Biochemist: Our target is the bacterial toxin RelE: MRPERPLLWVASSKRDYREFPSRVQDGFGFELYLAQTGQHPPSAKPLRGFGSGTLELVEDFDGDTYRTVYTVRFGEAIYVLHAFKKKSKRGIKTPQSDIDLIRRRLRDAEQDHAQRFKKESKR

The starting nanobody is: QLQLVESGGGLVQAGGSMRLSCAASRNIFFYIMGWHRQAPGKQRELVAKIIRGSPDYADSVKGRFTISRDNTKNTVYLQMNSLKVEDTAVYYCAAWRPGETPVYWGQGTQVTVSS

Computed backbone of the complex, before any changes:
């Protein structure tokens, strides 16, 4: 069996994701599965300002654009940081409030990773 | 509620082939579908899974077992070739969404491989 990293959801990210239309959830679910198995999801692009290990998935449905941001930075797990619908007039720029939330949740993921996967001490 | 019903199990000689079916009560397109097995005294193990057209296999069955699905019939199949005595188990169909543990289980079908 191909190794799968666990998929861990930060704060309300899973609840927010579950509010998406079913087709959007299923599209992102497949792409997140590819990420868990070490494959590159087709819509994944690095999120600007967050380095190469934090990526954004994009799904367009019924005139709306949906985004899911995840990070592979912490090796042992995929952390889903934020899931949101983008209704900006331009549709190009991620709102600053979403950027700030992603940055905070990236720090939360780092803390969780350190606690969850800390190296067992010799005894 | 998604209901899963396995069929196709039975007795087969080692080296033989068998095809299991799992009928779902509704659309399975958006689920990971999997086959697990449990031999007497052993823990249940995942042997094959498929999401859309992407299958994956346990090393013990790779090259011998093939999982497939027919979304128009809401059915998933397990083709088992070159069967071995150690493949003897109850085989369970399961369904779950990505990032979750299996949520729905069938009742199981017995596969017995005799030497």
């Amino acid at each position: 069996m191909r190794p799968e990293r666990p998929l861990l959801w930060v704060a309300s990210s899973k609840r927010d994701y579950r509010e998406f239309p079913s087709r959007v959830q299923d599209g992102f679910g497949f792409e997140l599965y590819l990420a868990q198995t070490g494959q590159h999801p087709p819509s994944a692009k690095p999120l600007r300002g967050f380095g190469s290990g934090t990526l954004e998935l994009v799904e367009d449905f019924d005139g709306d654009t949906y985004r899911t941001v995840y990070t592979v930075r912490f090796g042992e797990a995929i952390y889903v940081l934020h899931a949101f619908k983008k209704k900006s007039k331009r549709g190009i720029k991620t709102p600053q409030s979403d950027i700030d939330l992603i940055r905070r949740r990236l720090r939360d993921a780092e803390q969780d990773h350190a606690q969850r996967f800390k190296k067992e001490s010799k005894r | 509620q998604l209901q899963l019903v396995e069929s196709g199990g039975g007795l087969v000689q080692a080296g033989g082939s068998m095809r299991l079916s799992c009928a779902a009560s509704r659309n399975i397109f958006f689920y990971i579908m999997g086959w697990h097995r449990q031999a007497p005294g052993k823990q249940r193990e995942l042997v094959a899974k498929i999401i859309r057209g992407s299958p994956d296999y346990a090393d013990s069955v790779k090259g011998r077992f093939t999982i497939s699905r027919d979304n128009t019939k809401n059915t998933v199949y397990l083709q088992m070739n070159s069967l071995k005595v150690e493949d003897t188990a109850v085989y369970y169909c399961a369904a779950w969404r990505p990032g979750e543990t299996p949520v729905y289980w069938g009742q199981g079908t017995q596969v017995t491989v005799s030497s």

Numbering runs sequentially along each chain. How does the binder sit?

Structural biologist: All structures and outcomes here are computed predictions, untested by experiment. The binder's CDR2 holds the target's N-terminus: Lys49 forms a salt bridge with target Glu4, while Asp56 and Tyr57 hydrogen-bond to the target's backbone. Binder Phe30, Ile51, Arg52 and Pro98 lie along a target helix, and CDR3 adds salt bridges through Arg97 and Glu100. This design is our first template, meaning the best so far, on which each new design is built.

Biochemist: In R97K, the original arginine pairs with target Asp26, hydrogen-bonds to target Gln25 and sits near target Arg18. Would swapping the template for this design improve binding?

Structural biologist: No, it's predicted to be a lateral change. Lysine keeps the salt bridge but loses the hydrogen bond. Escaping the like charge of target Arg18 may compensate. The template stays.

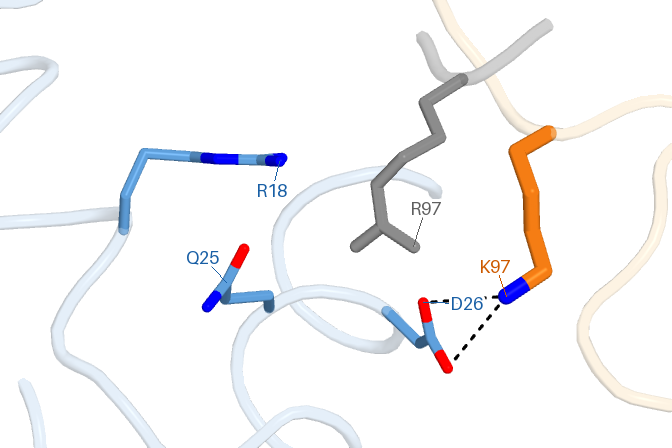
R97K beside target Arg18, Gln25 and Asp26, with the old side chain gray, the new one orange and target residues blue. In every panel, a dashed line is a polar contact in that particular model; the text counts only contacts that most of the models share.

Biochemist: R52S and A58T come together. Binder Arg52 rests on target Phe30, and binder Ala58 grazes target Met1. Is the pair predicted to strengthen or weaken binding?

Structural biologist: To weaken it. No reliable pose emerges. Serine may be too short to cover the aromatic ring, but neither substitution can be blamed individually.

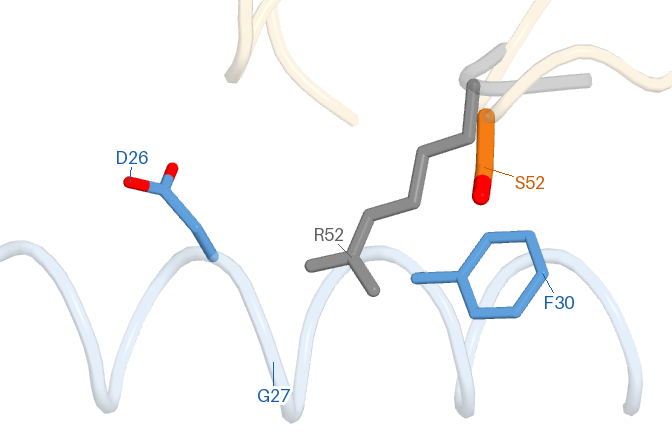
R52S laid onto the earlier design's pose, near target Asp26, Gly27 and Phe30.

Biochemist: Binder Lys49 lies against target Met1 and Tyr33 while pairing with target Glu4. What's the verdict on K49D?

Structural biologist: Very unfavourable, with far weaker predicted binding and no trustworthy pose. Aspartate presumably turns attraction to the glutamate into repulsion, and it lacks lysine's long hydrocarbon stem for packing.

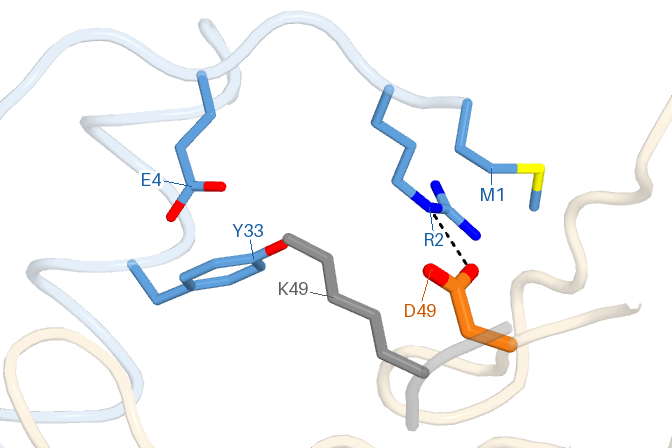
K49D with target Met1, Arg2, Glu4 and Tyr33.

Biochemist: Binder Tyr57 makes a backbone-to-backbone hydrogen bond with target Met1. Is Y57I better, worse or the same as the template?

Structural biologist: Worse, as modelled, and its placement is uncertain. That bond needs no particular side chain, so the effect may be indirect: branched isoleucine might support the local backbone less well than a ring.

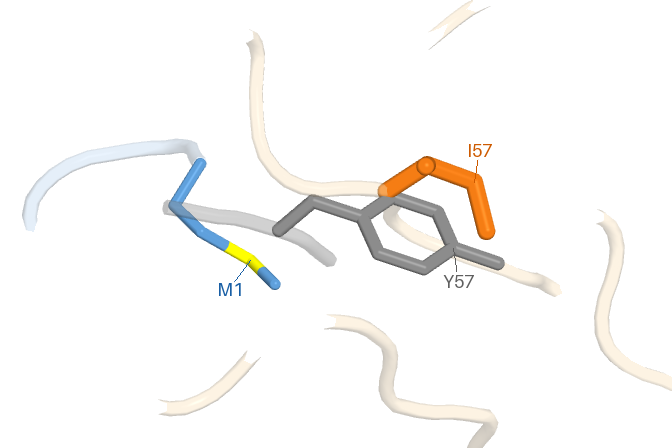
Y57I beside target Met1.

Biochemist: Gly99 in CDR3 only brushes target Leu7 and Gln36. Would moving to G99L improve our binder?

Structural biologist: Yes, a predicted improvement, and it becomes the template. Leucine nestles against target Leu7, Trp9, Tyr17 and Gly29. It probably buries a hydrophobic patch between strand and helices that glycine, having no side chain, leaves uncovered.

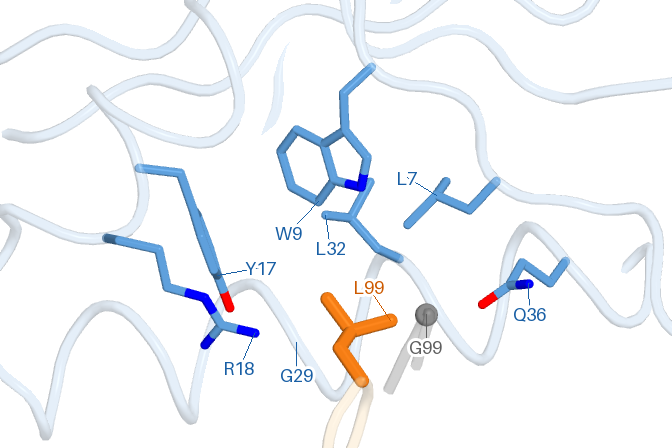
G99L among target Leu7, Trp9, Tyr17, Gly29 and their neighbours.

Biochemist: Binder Lys49 now hydrogen-bonds to target Tyr33, besides contacting target Met1 and Glu4. Should K49Q strengthen or weaken binding?

Structural biologist: It's predicted to weaken it. Glutamine retains contact with target Met1 and Tyr33, but the salt bridge goes, as does binder Asp56's hydrogen bond to target Arg2. A neutral polar group apparently can't replace the positive charge.

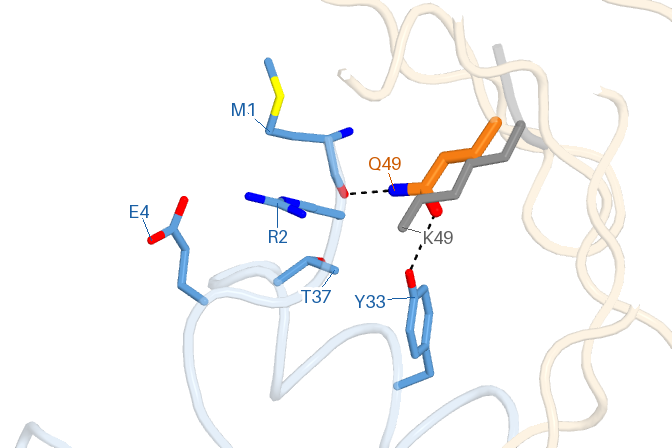
K49Q with target Met1, Arg2, Glu4 and Tyr33.

Biochemist: The binder's Phe30, in CDR1, touches target Arg23, Asp26 and Phe30. What's the verdict on F30Y?

Structural biologist: Favourable: computed binding improves, and this is the new template. Tyrosine stays against target Arg23 and Asp26 and adds a hydrogen bond to that arginine. Its hydroxyl may suit this charged stretch of helix.

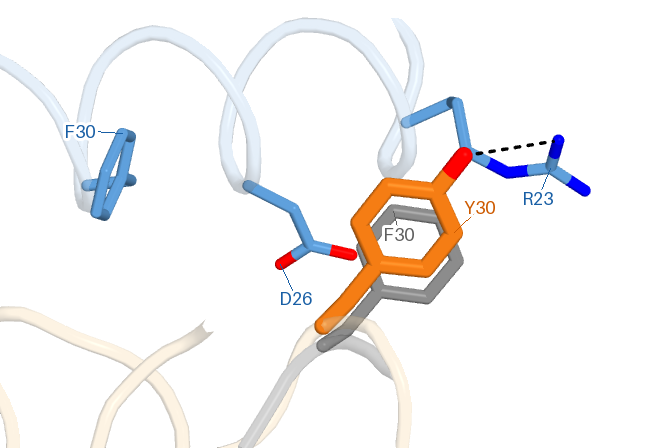
F30Y against target Arg23, Asp26 and Phe30.

Biochemist: Y57F alters the binder tyrosine whose backbone bonds to target Met1. Is it better, worse or the same?

Structural biologist: About the same in the predictions, so tyrosine stays. The backbone bond survives, though binder Tyr30's bond to target Arg23 drops out. Taken with Y57I, this suggests that position 57 needs its ring more than its hydroxyl.

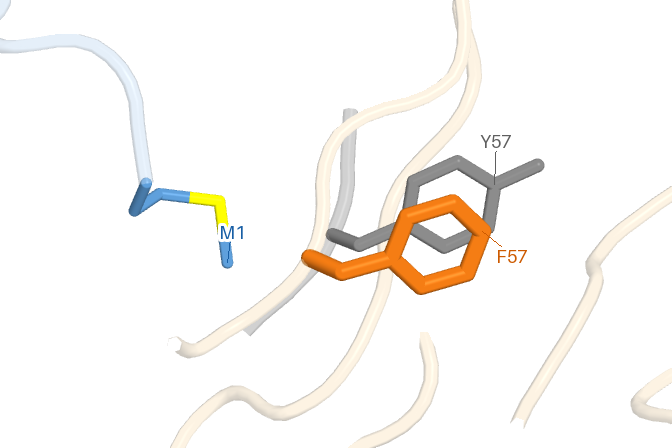
Y57F beside target Met1.

Biochemist: Pro98 in CDR3 sits on target Gly29 and Phe30. Would adopting P98H improve on the template?

Structural biologist: No, it's a large predicted setback. Histidine touches target Gly29, Tyr33 and Gln36, even hydrogen-bonding to the last, so the contacts don't explain the loss. Perhaps compact, rigid proline shapes the loop to fit closely over the target's glycine.

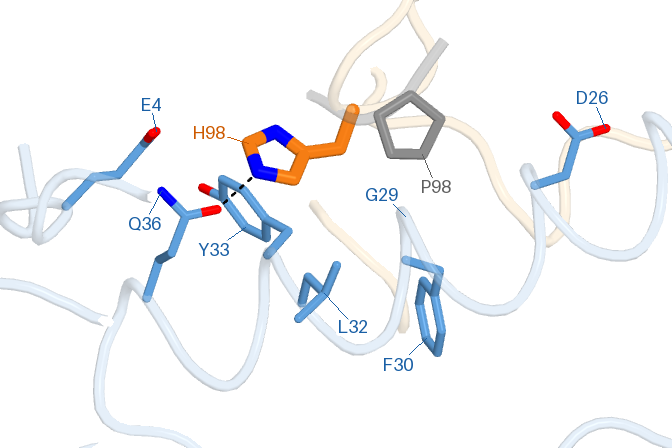
P98H near target Gly29, Phe30, Tyr33 and Gln36.

Biochemist: Ser54 in CDR2 hardly reaches target Leu34 and Gln39. Is S54Y expected to strengthen or weaken binding?

Structural biologist: It's expected to strengthen it, and the template takes it on. Tyrosine lies across target Phe30, Leu34 and Gln39, probably covering nonpolar surface beyond serine's reach.

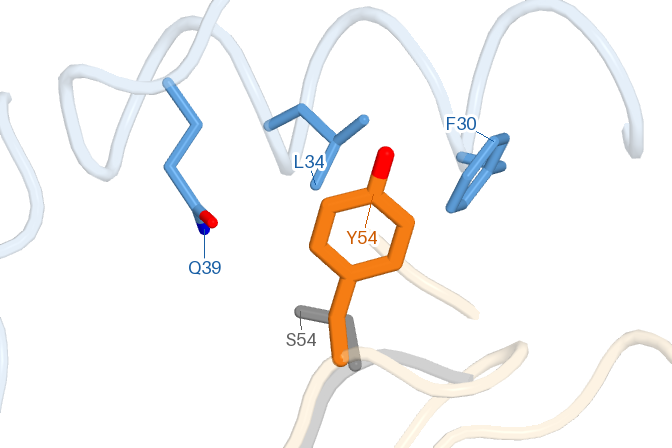
S54Y with target Phe30, Leu34 and Gln39.

Biochemist: What's the verdict on K49F, replacing the lysine that engages target Met1, Glu4 and Tyr33?

Structural biologist: Unfavourable, with weaker modelled binding. The pose shifts, the ring meets target Pro3 and Thr37 instead, and binder Leu46 and Asp56 let go of target Met1. Hydrophobic contact seems a poor exchange for the salt bridge and hydrogen bond.

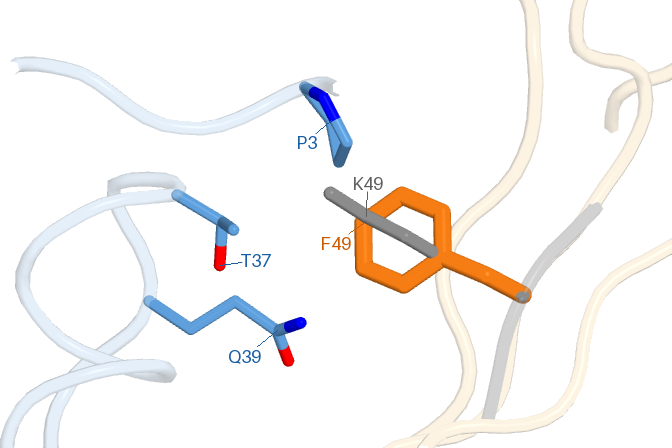
K49F with the binders superposed, near target Pro3, Thr37 and Gln39.

Biochemist: Binder Ile51 contacts target Phe30 and Tyr33, and binder Tyr54 covers target Phe30, Leu34 and Gln39. Is I51F with Y54W better, worse or the same?

Structural biologist: Far worse, by prediction. Both positions keep their partners, and binder Pro98 merely loses touch with target Phe30, which hardly explains it. Two larger rings might crowd each other, but their effects can't be separated.

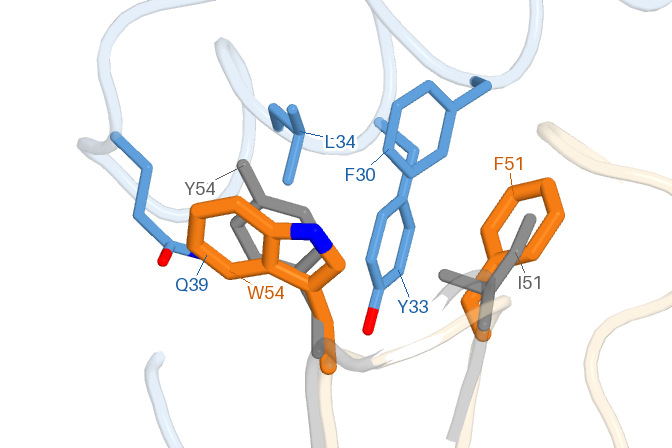
I51F and Y54W against target Phe30, Tyr33, Leu34 and Gln39.

Biochemist: Binder Ala58 just skims target Met1. Would switching to A58R be an improvement?

Structural biologist: No, a sideways move in predicted binding. Arginine makes the same glancing contact, so this position probably lies at the rim of the interface. Alanine stays.

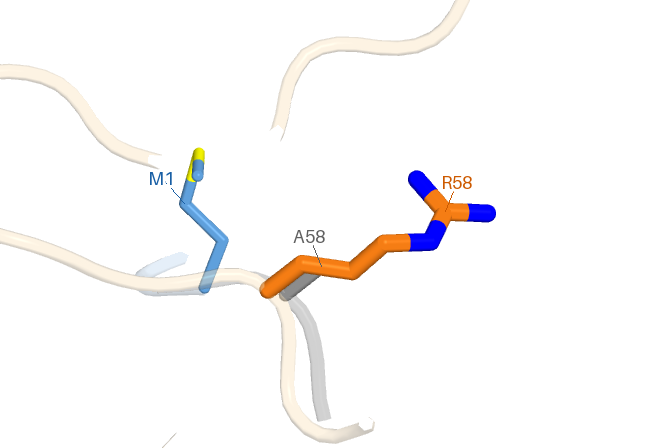
A58R beside target Met1.

Biochemist: K49Y replaces the lysine contacting target Met1, Glu4 and Tyr33. Does predicted binding strengthen or weaken?

Structural biologist: It's predicted to weaken greatly. Of those partners, tyrosine keeps only the methionine. Acidic, neutral polar and aromatic replacements all fall short, which points to the charge pair with target Glu4 as the likely requirement.

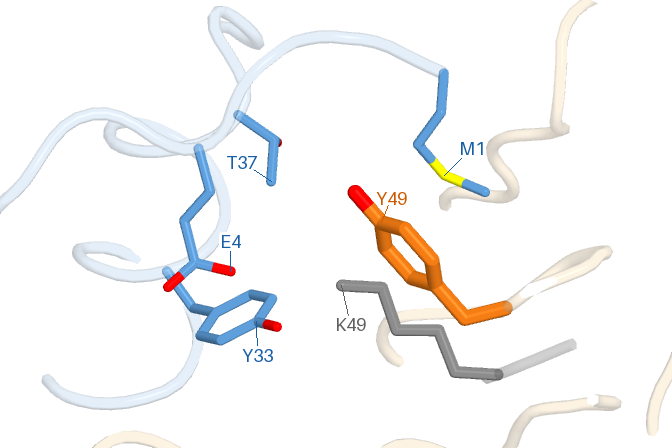
K49Y with target Met1, Glu4, Tyr33 and Thr37.

Biochemist: And the verdict on I51M, where the binder's isoleucine leans on target Phe30 and Tyr33?

Structural biologist: Neutral. Computed binding is essentially unchanged, so isoleucine stays. Methionine reaches the same two rings, suggesting that either medium-sized hydrophobic side chain serves.

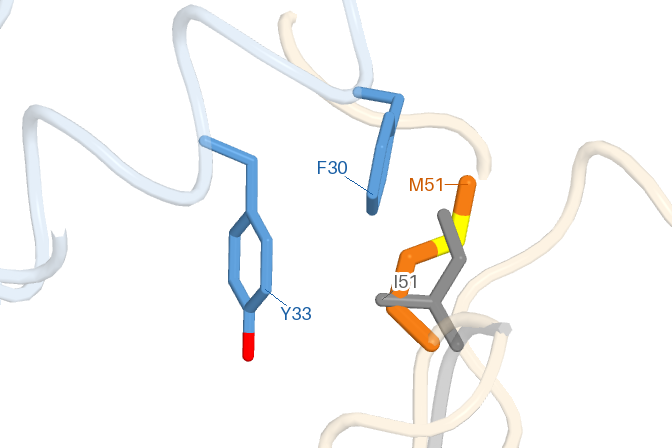
I51M against target Phe30 and Tyr33.

Biochemist: Binder Arg52 rests on target Phe30, and binder Pro98 on target Gly29 and Phe30. Is R52K with P98N better, worse or the same?

Structural biologist: Much worse in the predictions, with no dependable pose to inspect. Losing proline is a plausible cause, given P98H, but the lysine could contribute too.

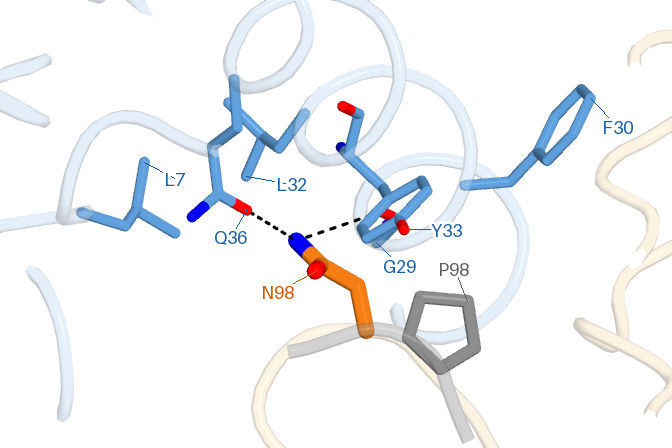
P98N near target Gly29, Phe30, Tyr33 and Gln36.

Biochemist: Binder Asp56 touches target Met1 and Arg2 and hydrogen-bonds to the latter's backbone. Would trading the template for D56Q help?

Structural biologist: No, a predicted setback. Glutamine preserves the hydrogen bond but loses contact with target Met1. The shorter, negative aspartate may better suit the target's positively charged N-terminal end.

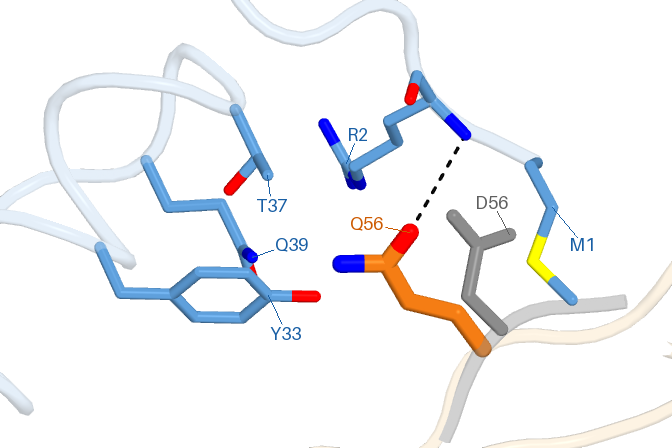
D56Q with target Met1, Arg2 and nearby residues.

Biochemist: Binder Tyr30 currently lies against target Arg23 and Asp26. Should reverting it with Y30F strengthen or weaken binding?

Structural biologist: Neither; predicted binding stays about the same, and the template keeps tyrosine. Phenylalanine makes the same contacts. The hydroxyl's hydrogen bond is already absent in this template, so its earlier advantage may depend on context.

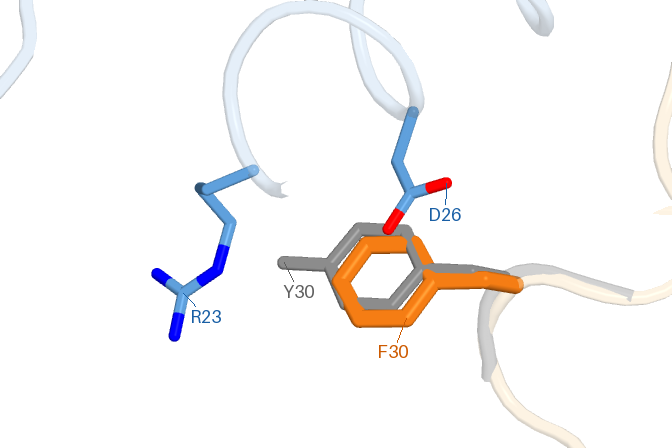
Y30F beside target Arg23 and Asp26.

Biochemist: Binder Met33 has no consistent target contact, and binder Arg97 pairs with target Asp26. What's the verdict on M33I with R97K?

Structural biologist: Favourable: predicted binding improves, and both are kept. Lysine retains the salt bridge and also presses against target Asp26, while isoleucine makes no lasting contact. CDR3's packing changes, with Pro98 exchanging target Phe30 for Tyr33, and Leu99 exchanging target Leu32 for Trp9 and Tyr17. R97K alone is neutral in the starting design, so isoleucine may help from within the binder, but no design isolates it.

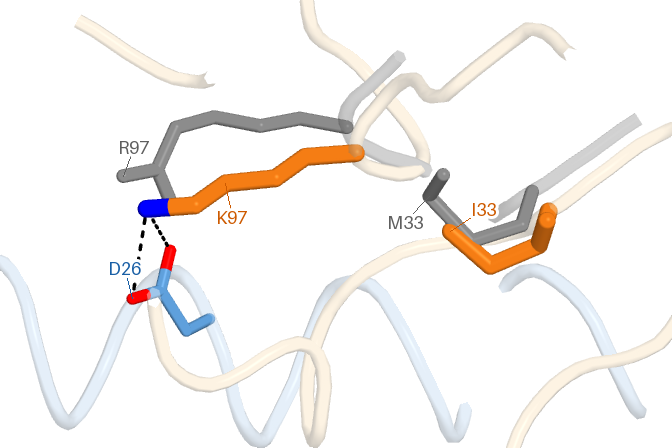
M33I and R97K, with target Asp26.

Biochemist: Which design is best overall?

Structural biologist: That one, carrying F30Y, M33I, S54Y, R97K and G99L. It's predicted to bind far better than the start, with a confidently modelled interface. Its sequence is: QLQLVESGGGLVQAGGSMRLSCAASRNIFYYIIGWHRQAPGKQRELVAKIIRGYPDYADSVKGRFTISRDNTKNTVYLQMNSLKVEDTAVYYCAAWKPLETPVYWGQGTQVTVSS

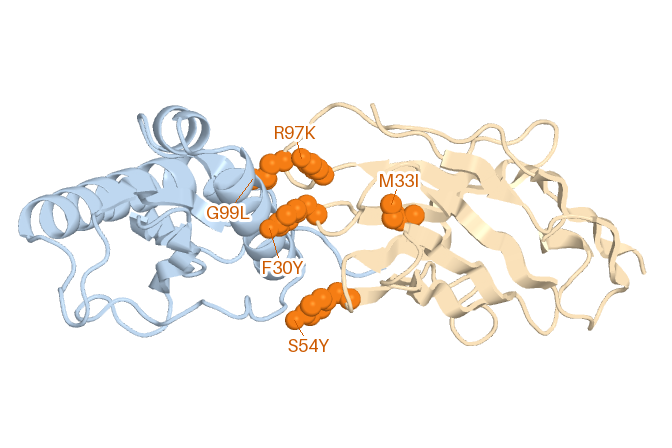
The whole final complex, with the target pale blue, the binder pale orange and side chains that differ from the start as orange spheres.

Biochemist: So what does this target want from a binder?

Structural biologist: At the target's N-terminus, the predictions favor binder Lys49 opposite target Glu4, a short acidic side chain at binder position 56, and an aromatic ring at 57. They also favor covering two hydrophobic patches: binder Leu99 over target Leu7, Trp9 and Tyr17, and binder Tyr54 over target Phe30 and Leu34. Along the helix, the binder does well with isoleucine or methionine at 51, an aromatic at 30, proline at 98, and a positive charge at 97 facing target Asp26, best as lysine alongside binder Ile33.

They argue against removing the charge at binder position 49 or replacing its Pro98. Enlarging 51 and 54 together also looks costly, and binder Arg52 is safest left alone, though that evidence comes only from paired substitutions.